Engineer: The surface this nanobody covers is mostly helical, with a short stretch of loop, and belongs to a bacterial zinc finger DksA/TraR C4-type domain-containing protein.

The target sequence is: MDKKLTKTFIDSQKERLEKDLKKILQQIEDLKKDDPFSDPDHASDNAAVDTDVREQVGHDTIEAQIKDLNRKTNDIKAALGRIEKNKYGHCEKCGKVVPLARLKLIPEAQYCVACEAKLRQ

The starting binder is: QVQLQESGGGLVQPGGSLRLSCAASGFNLGFYPMSWVRQAPEKGLEWVSTISYFSGDTYYKDSVKGRFTVSRDNAKNTLYLQMNSLKPEDAAQYYCARDDDGYPGGLSPIYLLRGQGTQVTVSS

Predicted starting complex, target first:
């Protein structure tokens, strides 16, 4: 039996998605400020090789985190689009309603658990 | 770079308590759903508990509700599992996991990010 999601639930998910998006975008900006390569003094002196290696490792770590957060940002924007198109809460592969527990845990989820597992194989 | 490290396991008597810890590095655990899963010998992975990102809502397998409490400390980037009233059935290797897919009760092998685990043994 497929249960339909209520308008009240979808509205609360929209509000949550918008708040989450704002928090993630702020975290991305904060990470950019912490990137060693963003420091105006980065290329200004004859730093030792060990210093350059430490800055490169710091940059690579922050870059990986930003890429991951950007992917989450894109998923959230897509979920907000599905709400606008009145398609939120249905698996985009099989059409079944995505379980409520999954949507509460991952509001931006595009697929039900079964389809997500198949796509990740 | 991205790592999870579980600790706090050990040997307890039935009815005893343990607190497991999971230290995360390379990512902010508050931005992901985090789960505890466990594996007993010759059994598959079993989902135990999940804490949602941001809101911190918690979810539990029915058999552990009221006995286990998942929590996190974002300042220490650490996830916890307080286990009370332990039973022999709870004996297992416990793993924390980042649940990128929102898949409680079992993590996809392709997307499992977890540590090496910590052993919980319950014996009389």
């Amino acid at each position: 039996m497929d249960k339909k999601l209520t308008k009240t639930f979808i509205d609360s998910q929209k509000e949550r998605l918008e708040k989450d998006l704002k928090k993630i975008l702020q975290q991305i900006e904060d990470l950019k400020k912490d990137d060693p390569f963003s420091d105006p003094d980065h290329a200004s002196d004859n730093a030792a090789v060990d210093t350059d290696v430490r800055e490169q490792v710091g940059h690579d770590t922050i870059e990986a985190q930003i890429k991951d957060l950007n992917r989450k940002t894109n998923d959230i924007k897509a979920a907000l689009g599905r709400i606008e198109k009145n398609k939120y809460g249905h698996c985009e592969k099989c059409g079944k309603v995505v379980p409520l527990a999954r949507l509460k845990l991952i509001p931006e989820a595009q697929y039900c658990v079964a389809c997500e597992a198949k796509l990740r194989q | 770079q991205v790592q999870l490290q579980e600790s706090g396991g050990g040997l307890v008597q039935p009815g005893g308590s343990l607190r497991l810890s999971c230290a995360a590095s390379g990512f902010n655990l508050g931005f992901y759903p985090m789960s505890w899963v466990r594996q007993a010998p010759e059994k598959g992975l079993e989902w135990v508990s999940t804490i949602s990102y941001f809101s911190g809502d918690t979810y539990y397998k029915d058999s552990v509700k009221g006995r286990f409490t998942v929590s996190r400390d974002n300042a220490k980037n650490t996830l916890y599992l307080q286990m009370n009233s332990l039973k022999p059935e709870d004996a297992a290797q416990y793993y924390c996991a980042r649940d990128d897919d929102g898949y409680p009760g079992g993590l996809s092998p392709i997307y499992l990010l977890r540590g090496q685990g910590t052993q919980v043994t319950v014996s009389s």

What holds them together?

Analyst: Every structure and binding effect here is computed, not measured. Numbering runs sequentially along each chain, without an antibody scheme. Of the binder's three variable loops, CDR1 rests Phe31 against target Gln27 and Leu69. CDR2 sets Phe54 on a helix and hydrogen-bonds Tyr53 to target Glu108, while CDR3 reaches target Arg102, Leu105 and Arg120.

Engineer: Taking that as the parent sequence, how does a candidate with glutamine in place of Gly102 and glutamate in place of Tyr111 rank?

Analyst: Below the parent in predicted binding. In the parent's CDR3, the Gly102 backbone hydrogen-bonds to target Arg102, and Tyr111 lies against target Arg120. The candidate cannot be placed reliably, so its contacts offer no explanation.

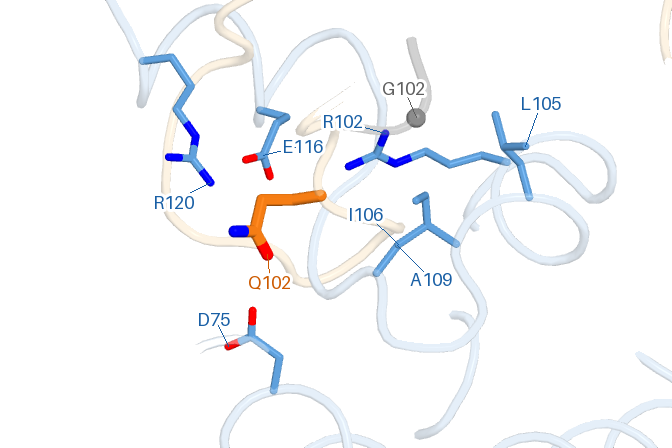
Glutamine in place of Gly102, overlaid on the parent's pose near target Arg102 and Leu105, with the old side chain gray, the new one orange and target residues blue. These views use one predicted model apiece and draw its polar contacts as dashes; only those that persist from model to model count as bonds in the text.

Engineer: Is phenylalanine in place of Tyr111 an improvement?

Analyst: No, predicted binding is neither better nor worse. This CDR3 position loses its contact with target Arg120, and binder Tyr32 comes off target Lys72. Both contacts appear dispensable, and the parent stays.

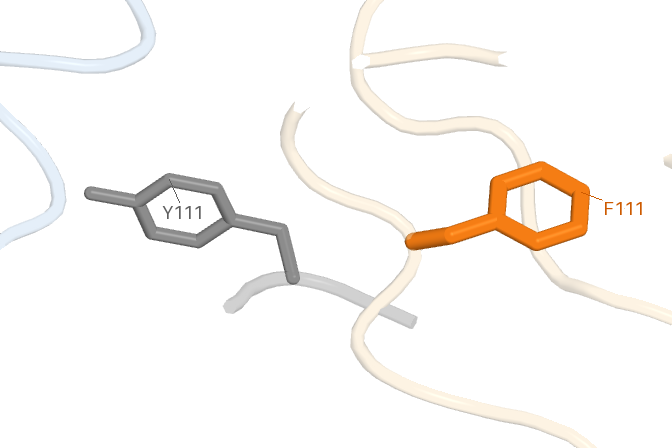
Phenylalanine in place of Tyr111, with the parent overlaid on the new pose and no target residue close enough to draw.

Engineer: How do you rate valine in place of Tyr53 together with valine in place of Asp99?

Analyst: Most likely harmful, with a large predicted loss. Valine cannot make the hydrogen bond that Tyr53 offers target Glu108, while Asp99, in CDR3, only grazes target Ile106 in the parent. With no dependable pose, the blame cannot be divided.

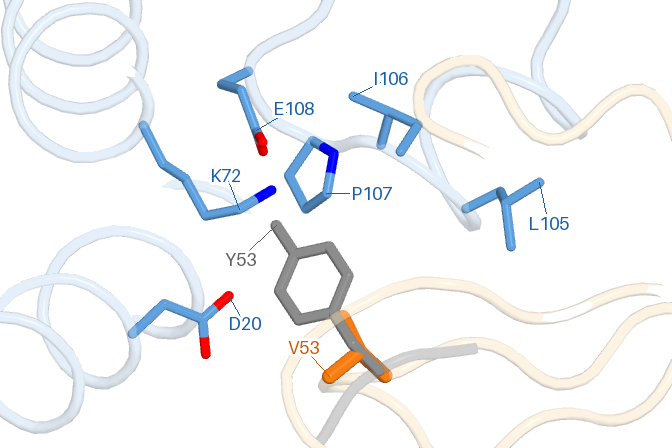
Valine in place of Tyr53, overlaid on the parent's pose near target Asp20, Pro107 and Glu108.

Engineer: With tyrosine in place of Gly26 and arginine in place of Phe54, would binding remain the same?

Analyst: No, it is expected to decrease. In the parent, Gly26 of CDR1 skims target Gln65, and Phe54 covers target Asp20, Lys23 and Ile24. A positive charge may sit poorly beside that lysine, but the new arrangement is uncertain and either substitution could be responsible.

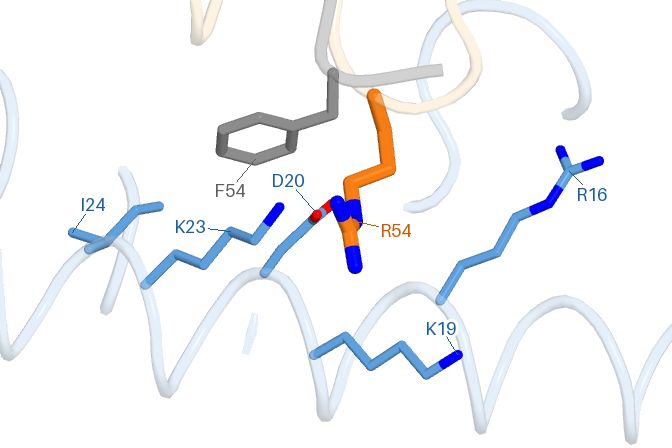
Arginine in place of Phe54, near target Asp20, Lys23 and Ile24.

Engineer: I'm considering ordering leucine in place of Asn28. Does it bind better or worse?

Analyst: Better, by prediction. Asn28, in CDR1, has no stable contact, whereas leucine settles against target Gln27 and Gln65. Glutamine has a polar tip but a hydrocarbon stem, which probably suits a nonpolar neighbor. This candidate becomes the parent sequence.

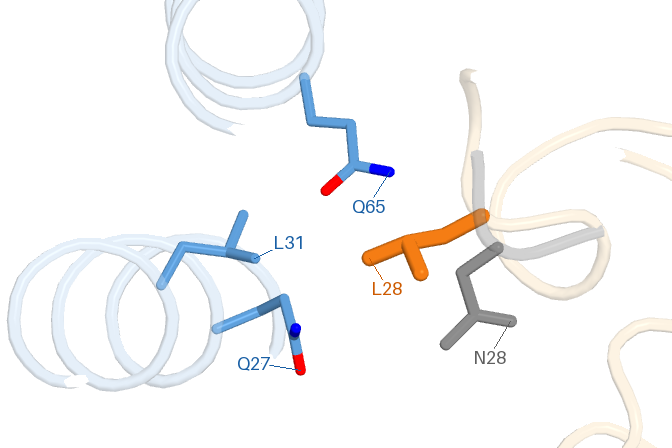
Leucine in place of Asn28, near target Gln27, Leu31 and Gln65.

Engineer: Where does threonine in place of Leu28, with serine in place of Phe54, rank?

Analyst: Below the new parent in modelled binding. Binder position 28 trades target Gln27 and Gln65 for Leu69. Ser54 gives up the ring's packing, instead hydrogen-bonding to target Arg16 and Asp20 and touching Pro107. Binder Tyr32 and Asp100 also gain polar links to target Arg71 and Arg120, respectively. Such bonds compete with water and may not repay the packing lost at the two substituted positions.

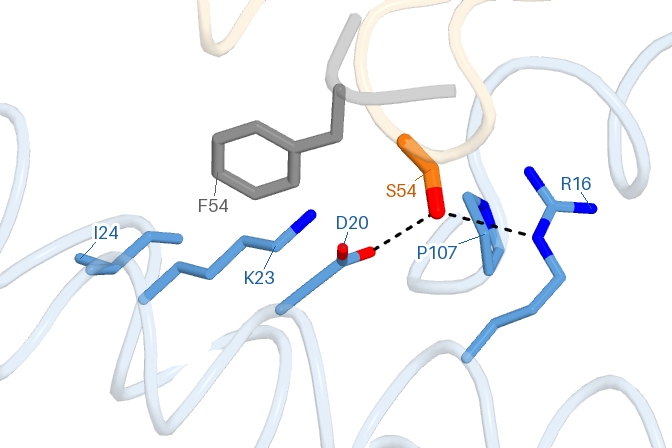
Serine in place of Phe54, near target Arg16, Asp20 and Pro107.

Engineer: Does valine in place of Phe54, plus tyrosine in place of Arg98, improve binding?

Analyst: No, the prediction is a regression. Valine has less surface to lay on the target helix, and tyrosine removes a CDR3 positive charge at the edge of target Asp68. Either could matter, but no trustworthy pose emerges.

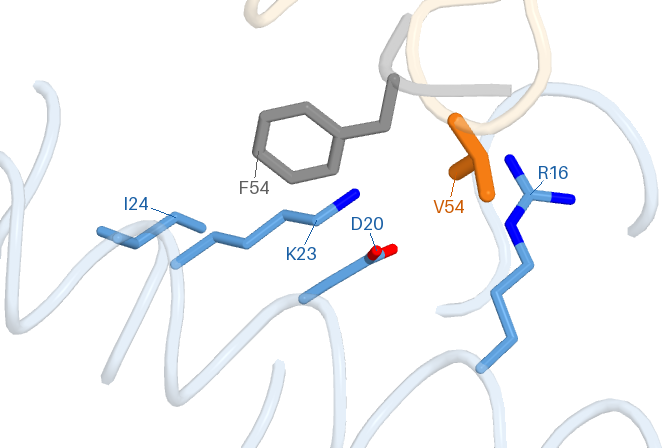
Valine in place of Phe54, overlaid on the parent's pose near target Asp20, Lys23 and Ile24.

Engineer: How would you rate leucine in place of Gly102?

Analyst: Most likely neutral, as computed. In this parent the glycine brushes target Ala101, Arg102, Leu105 and Ile106. Leucine only brushes target Leu105, which loses its packing with binder Pro104. The extra bulk seems to find no pocket, and the parent stays.

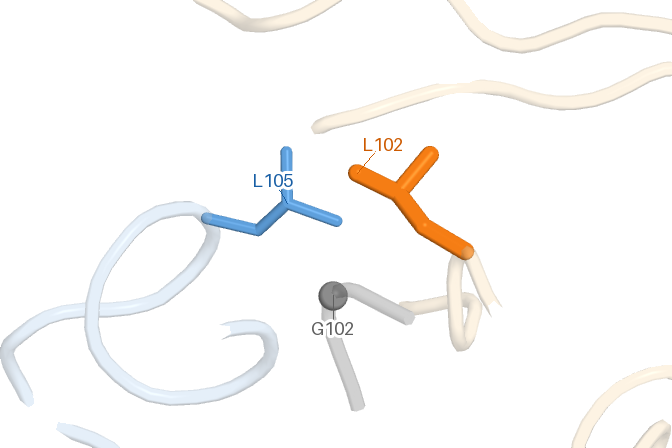
Leucine in place of Gly102, near target Leu105, with the parent overlaid on the new pose.

Engineer: If leucine in place of Gly26 and methionine in place of Arg98 were the only differences, would binding hold steady?

Analyst: No, it is predicted to fall sharply. The original residues make only glancing contact, Gly26 with target Gln65 and Arg98 with target Asp68, and the candidate has no reliable placement. Losing the charge may contribute, but the contacts don't explain so large a drop.

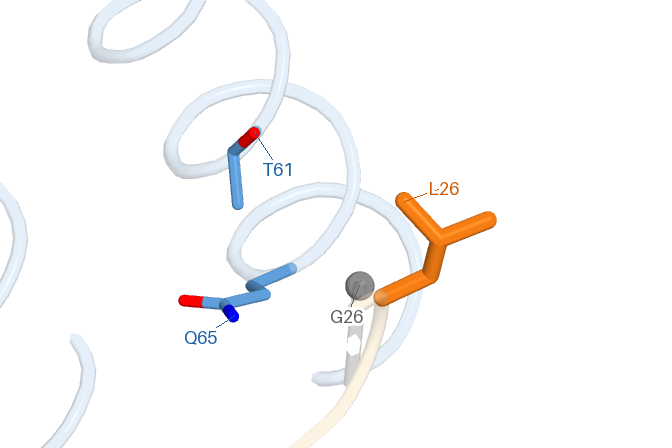
Leucine in place of Gly26, overlaid on the parent's pose near target Thr61 and Gln65.

Engineer: Suppose I order lysine in place of Phe54 with tyrosine in place of Asp100. Better or worse?

Analyst: Far worse in predicted binding. The ring lying against target Asp20, Lys23 and Ile24 becomes a flexible, charged chain. CDR3 also loses an acid that lightly touches target Arg102, Ile106 and Arg120. Both substitutions make the binder more positive near basic residues, a possible penalty, though there is no credible pose to check.

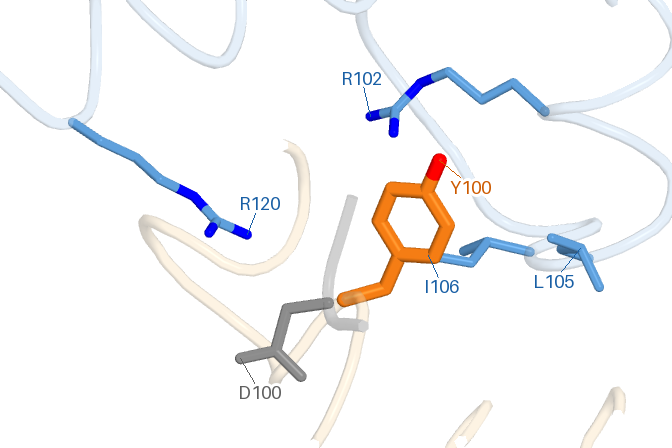
Tyrosine in place of Asp100, overlaid on the parent's pose near target Arg102, Ile106 and Arg120.

Engineer: How does phenylalanine in place of Tyr53 rank?

Analyst: Far below the parent sequence, by prediction. Tyr53 rests on target Pro107 and hydrogen-bonds to Glu108, while the candidate finds no convincing position. Only a hydroxyl is removed, which suggests that hydrogen bonding here is important and the ring alone is insufficient.

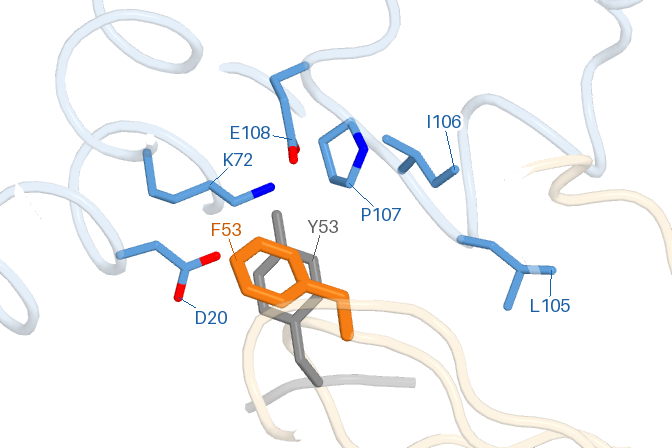
Phenylalanine in place of Tyr53, near target Asp20, Pro107 and Glu108.

Engineer: Is tryptophan in place of Phe54, with methionine in place of Ile110, an improvement?

Analyst: No, it is a computed regression. Tryptophan keeps target Asp20 and Lys23 but loses Ile24, and methionine gives up the isoleucine's CDR3 contact with target Arg120. New polar links, from binder Tyr32 to target Arg71 and from binder Asp100 and Tyr111 to target Arg120, apparently don't compensate. The fit may be poorer at either substituted position.

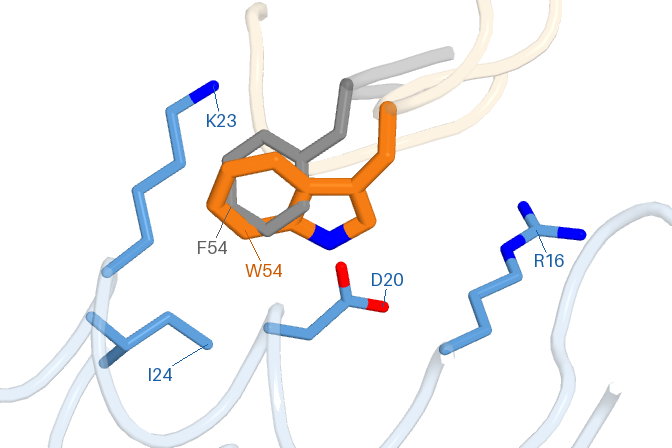
Tryptophan in place of Phe54, near target Asp20, Lys23 and Ile24.

Engineer: What is your rating for glutamate in place of Ser55 with leucine in place of Gly102?

Analyst: Most likely beneficial, with a large predicted gain. Ser55, in CDR2, hardly reaches target Arg16, whereas glutamate forms a salt bridge with target Lys19. Binder Tyr53 switches its hydrogen bonding from target Glu108 to Arg16 and Asp20, also leaning on that arginine. Binder Phe54 loses target Ile24, and binder Asp101 loses its backbone bond to target Arg102.

Leu102 makes no lasting contact and is neutral alone, so the gain probably comes from glutamate meeting a basic patch, although the two substitutions could cooperate. Both enter the parent sequence.

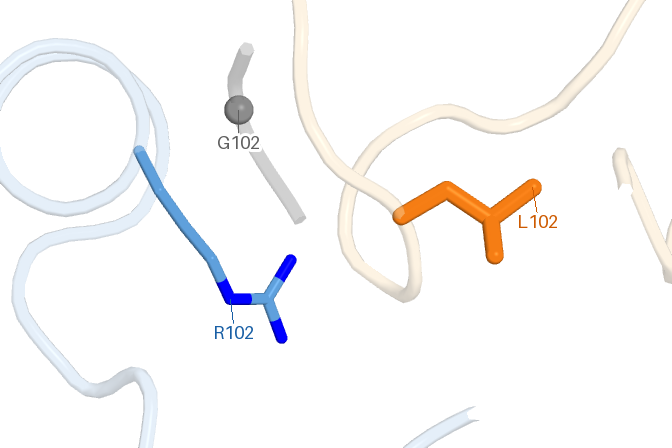
Leucine in place of Gly102, near target Arg102, with the previous parent overlaid on the new pose.

Engineer: Would binding stay the same with threonine in place of Phe54 and phenylalanine in place of Pro104?

Analyst: No, modelled binding decreases. Threonine exchanges packing against target Asp20 and Lys23 for a hydrogen bond to Arg16. In CDR3, Pro104 grazes target Ala101, and its replacement finds no steady partner. Binder Tyr53 leaves target Arg16 and regains Glu108, and binder Arg98 loses a salt bridge to target Asp68. These losses may explain the drop, but neither substitution is isolated.

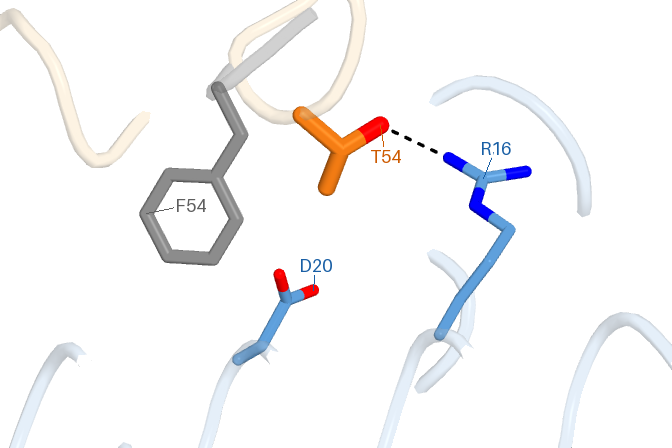
Threonine in place of Phe54, near target Arg16 and Asp20, with the parent overlaid on the new pose.

Engineer: If I order leucine in place of Gly26 with tryptophan in place of Pro104, should I expect better or worse binding?

Analyst: Better, according to the prediction. Where glycine only skims target Ala64, Gln65 and Asp68, leucine makes a nonpolar contact with Ala64. The backbone of neighboring framework residue Ser25 gains a hydrogen bond to target Gln65. Trp104 has no persistent contact, so the visible gains lie around CDR1, but credit stays with the pair. Both are carried forward.

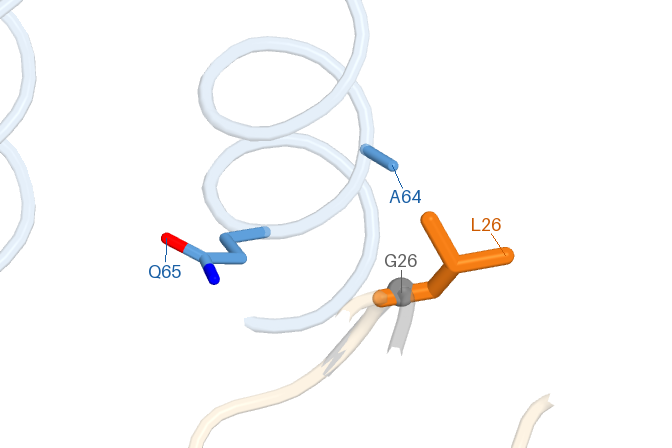
Leucine in place of Gly26, near target Ala64 and Gln65.

Engineer: Where does threonine in place of Tyr32 rank against that parent?

Analyst: Level with it in predicted binding. Tyr32, in CDR1, hydrogen-bonds to target Asp68 and lies against it and Lys72, and threonine keeps none of this. Binder Tyr53 also shifts from target Arg16 to Glu108. The contacts don't show why this costs so little. The parent stays.

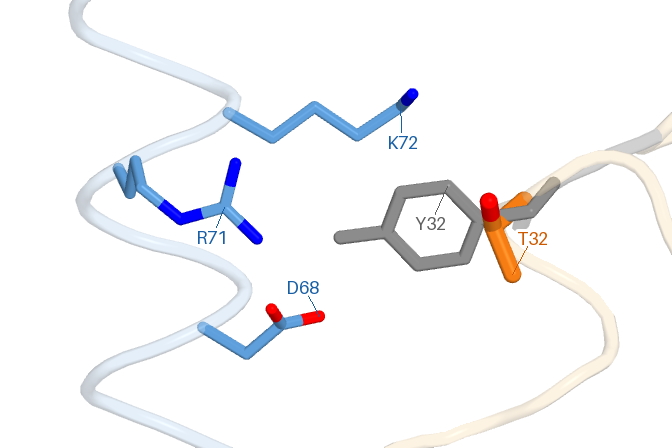
Threonine in place of Tyr32, near target Asp68, Arg71 and Lys72.

Engineer: Which design is best overall?

Analyst: The one carrying Leu26, Leu28, Glu55, Leu102 and Trp104. It is predicted to bind far better than the start, with a confidently modelled interface.

Its sequence is: QVQLQESGGGLVQPGGSLRLSCAASLFLLGFYPMSWVRQAPEKGLEWVSTISYFEGDTYYKDSVKGRFTVSRDNAKNTLYLQMNSLKPEDAAQYYCARDDDLYWGGLSPIYLLRGQGTQVTVSS

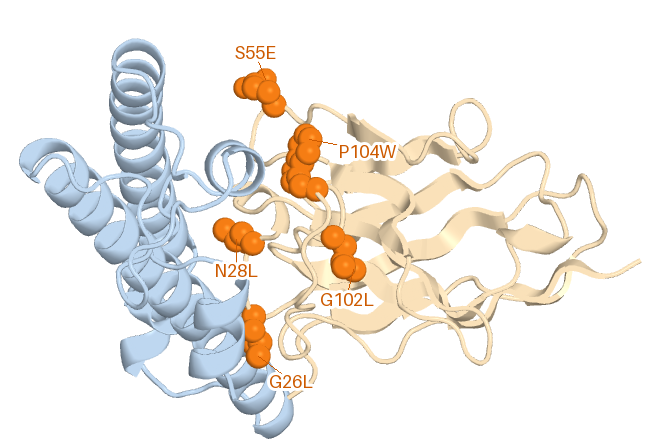
The whole final complex, with the target pale blue, the binder pale orange and side chains that differ from the start as orange spheres.

Engineer: What does this target want from a binder?

Analyst: The predictions favor nonpolar CDR1 side chains against the helices: Leu28 on target Gln27, Leu31 and Gln65, with binder Phe31 alongside and, less certainly, Leu26 on target Ala64. In CDR2 they favor Tyr53 with its hydroxyl, phenylalanine at 54 and an acid at 55, although the salt bridge to target Lys19 is not evident in the final model.

They argue against replacing binder Phe54, or the Arg98 that pairs with target Asp68. Every such candidate ranks lower, though each carries a second substitution. Binder positions 32, 102 and 111 each tolerate a substitution without gain. Above all, the predictions favor keeping the Tyr53 hydroxyl and not trading away nonpolar packing merely to add hydrogen bonds.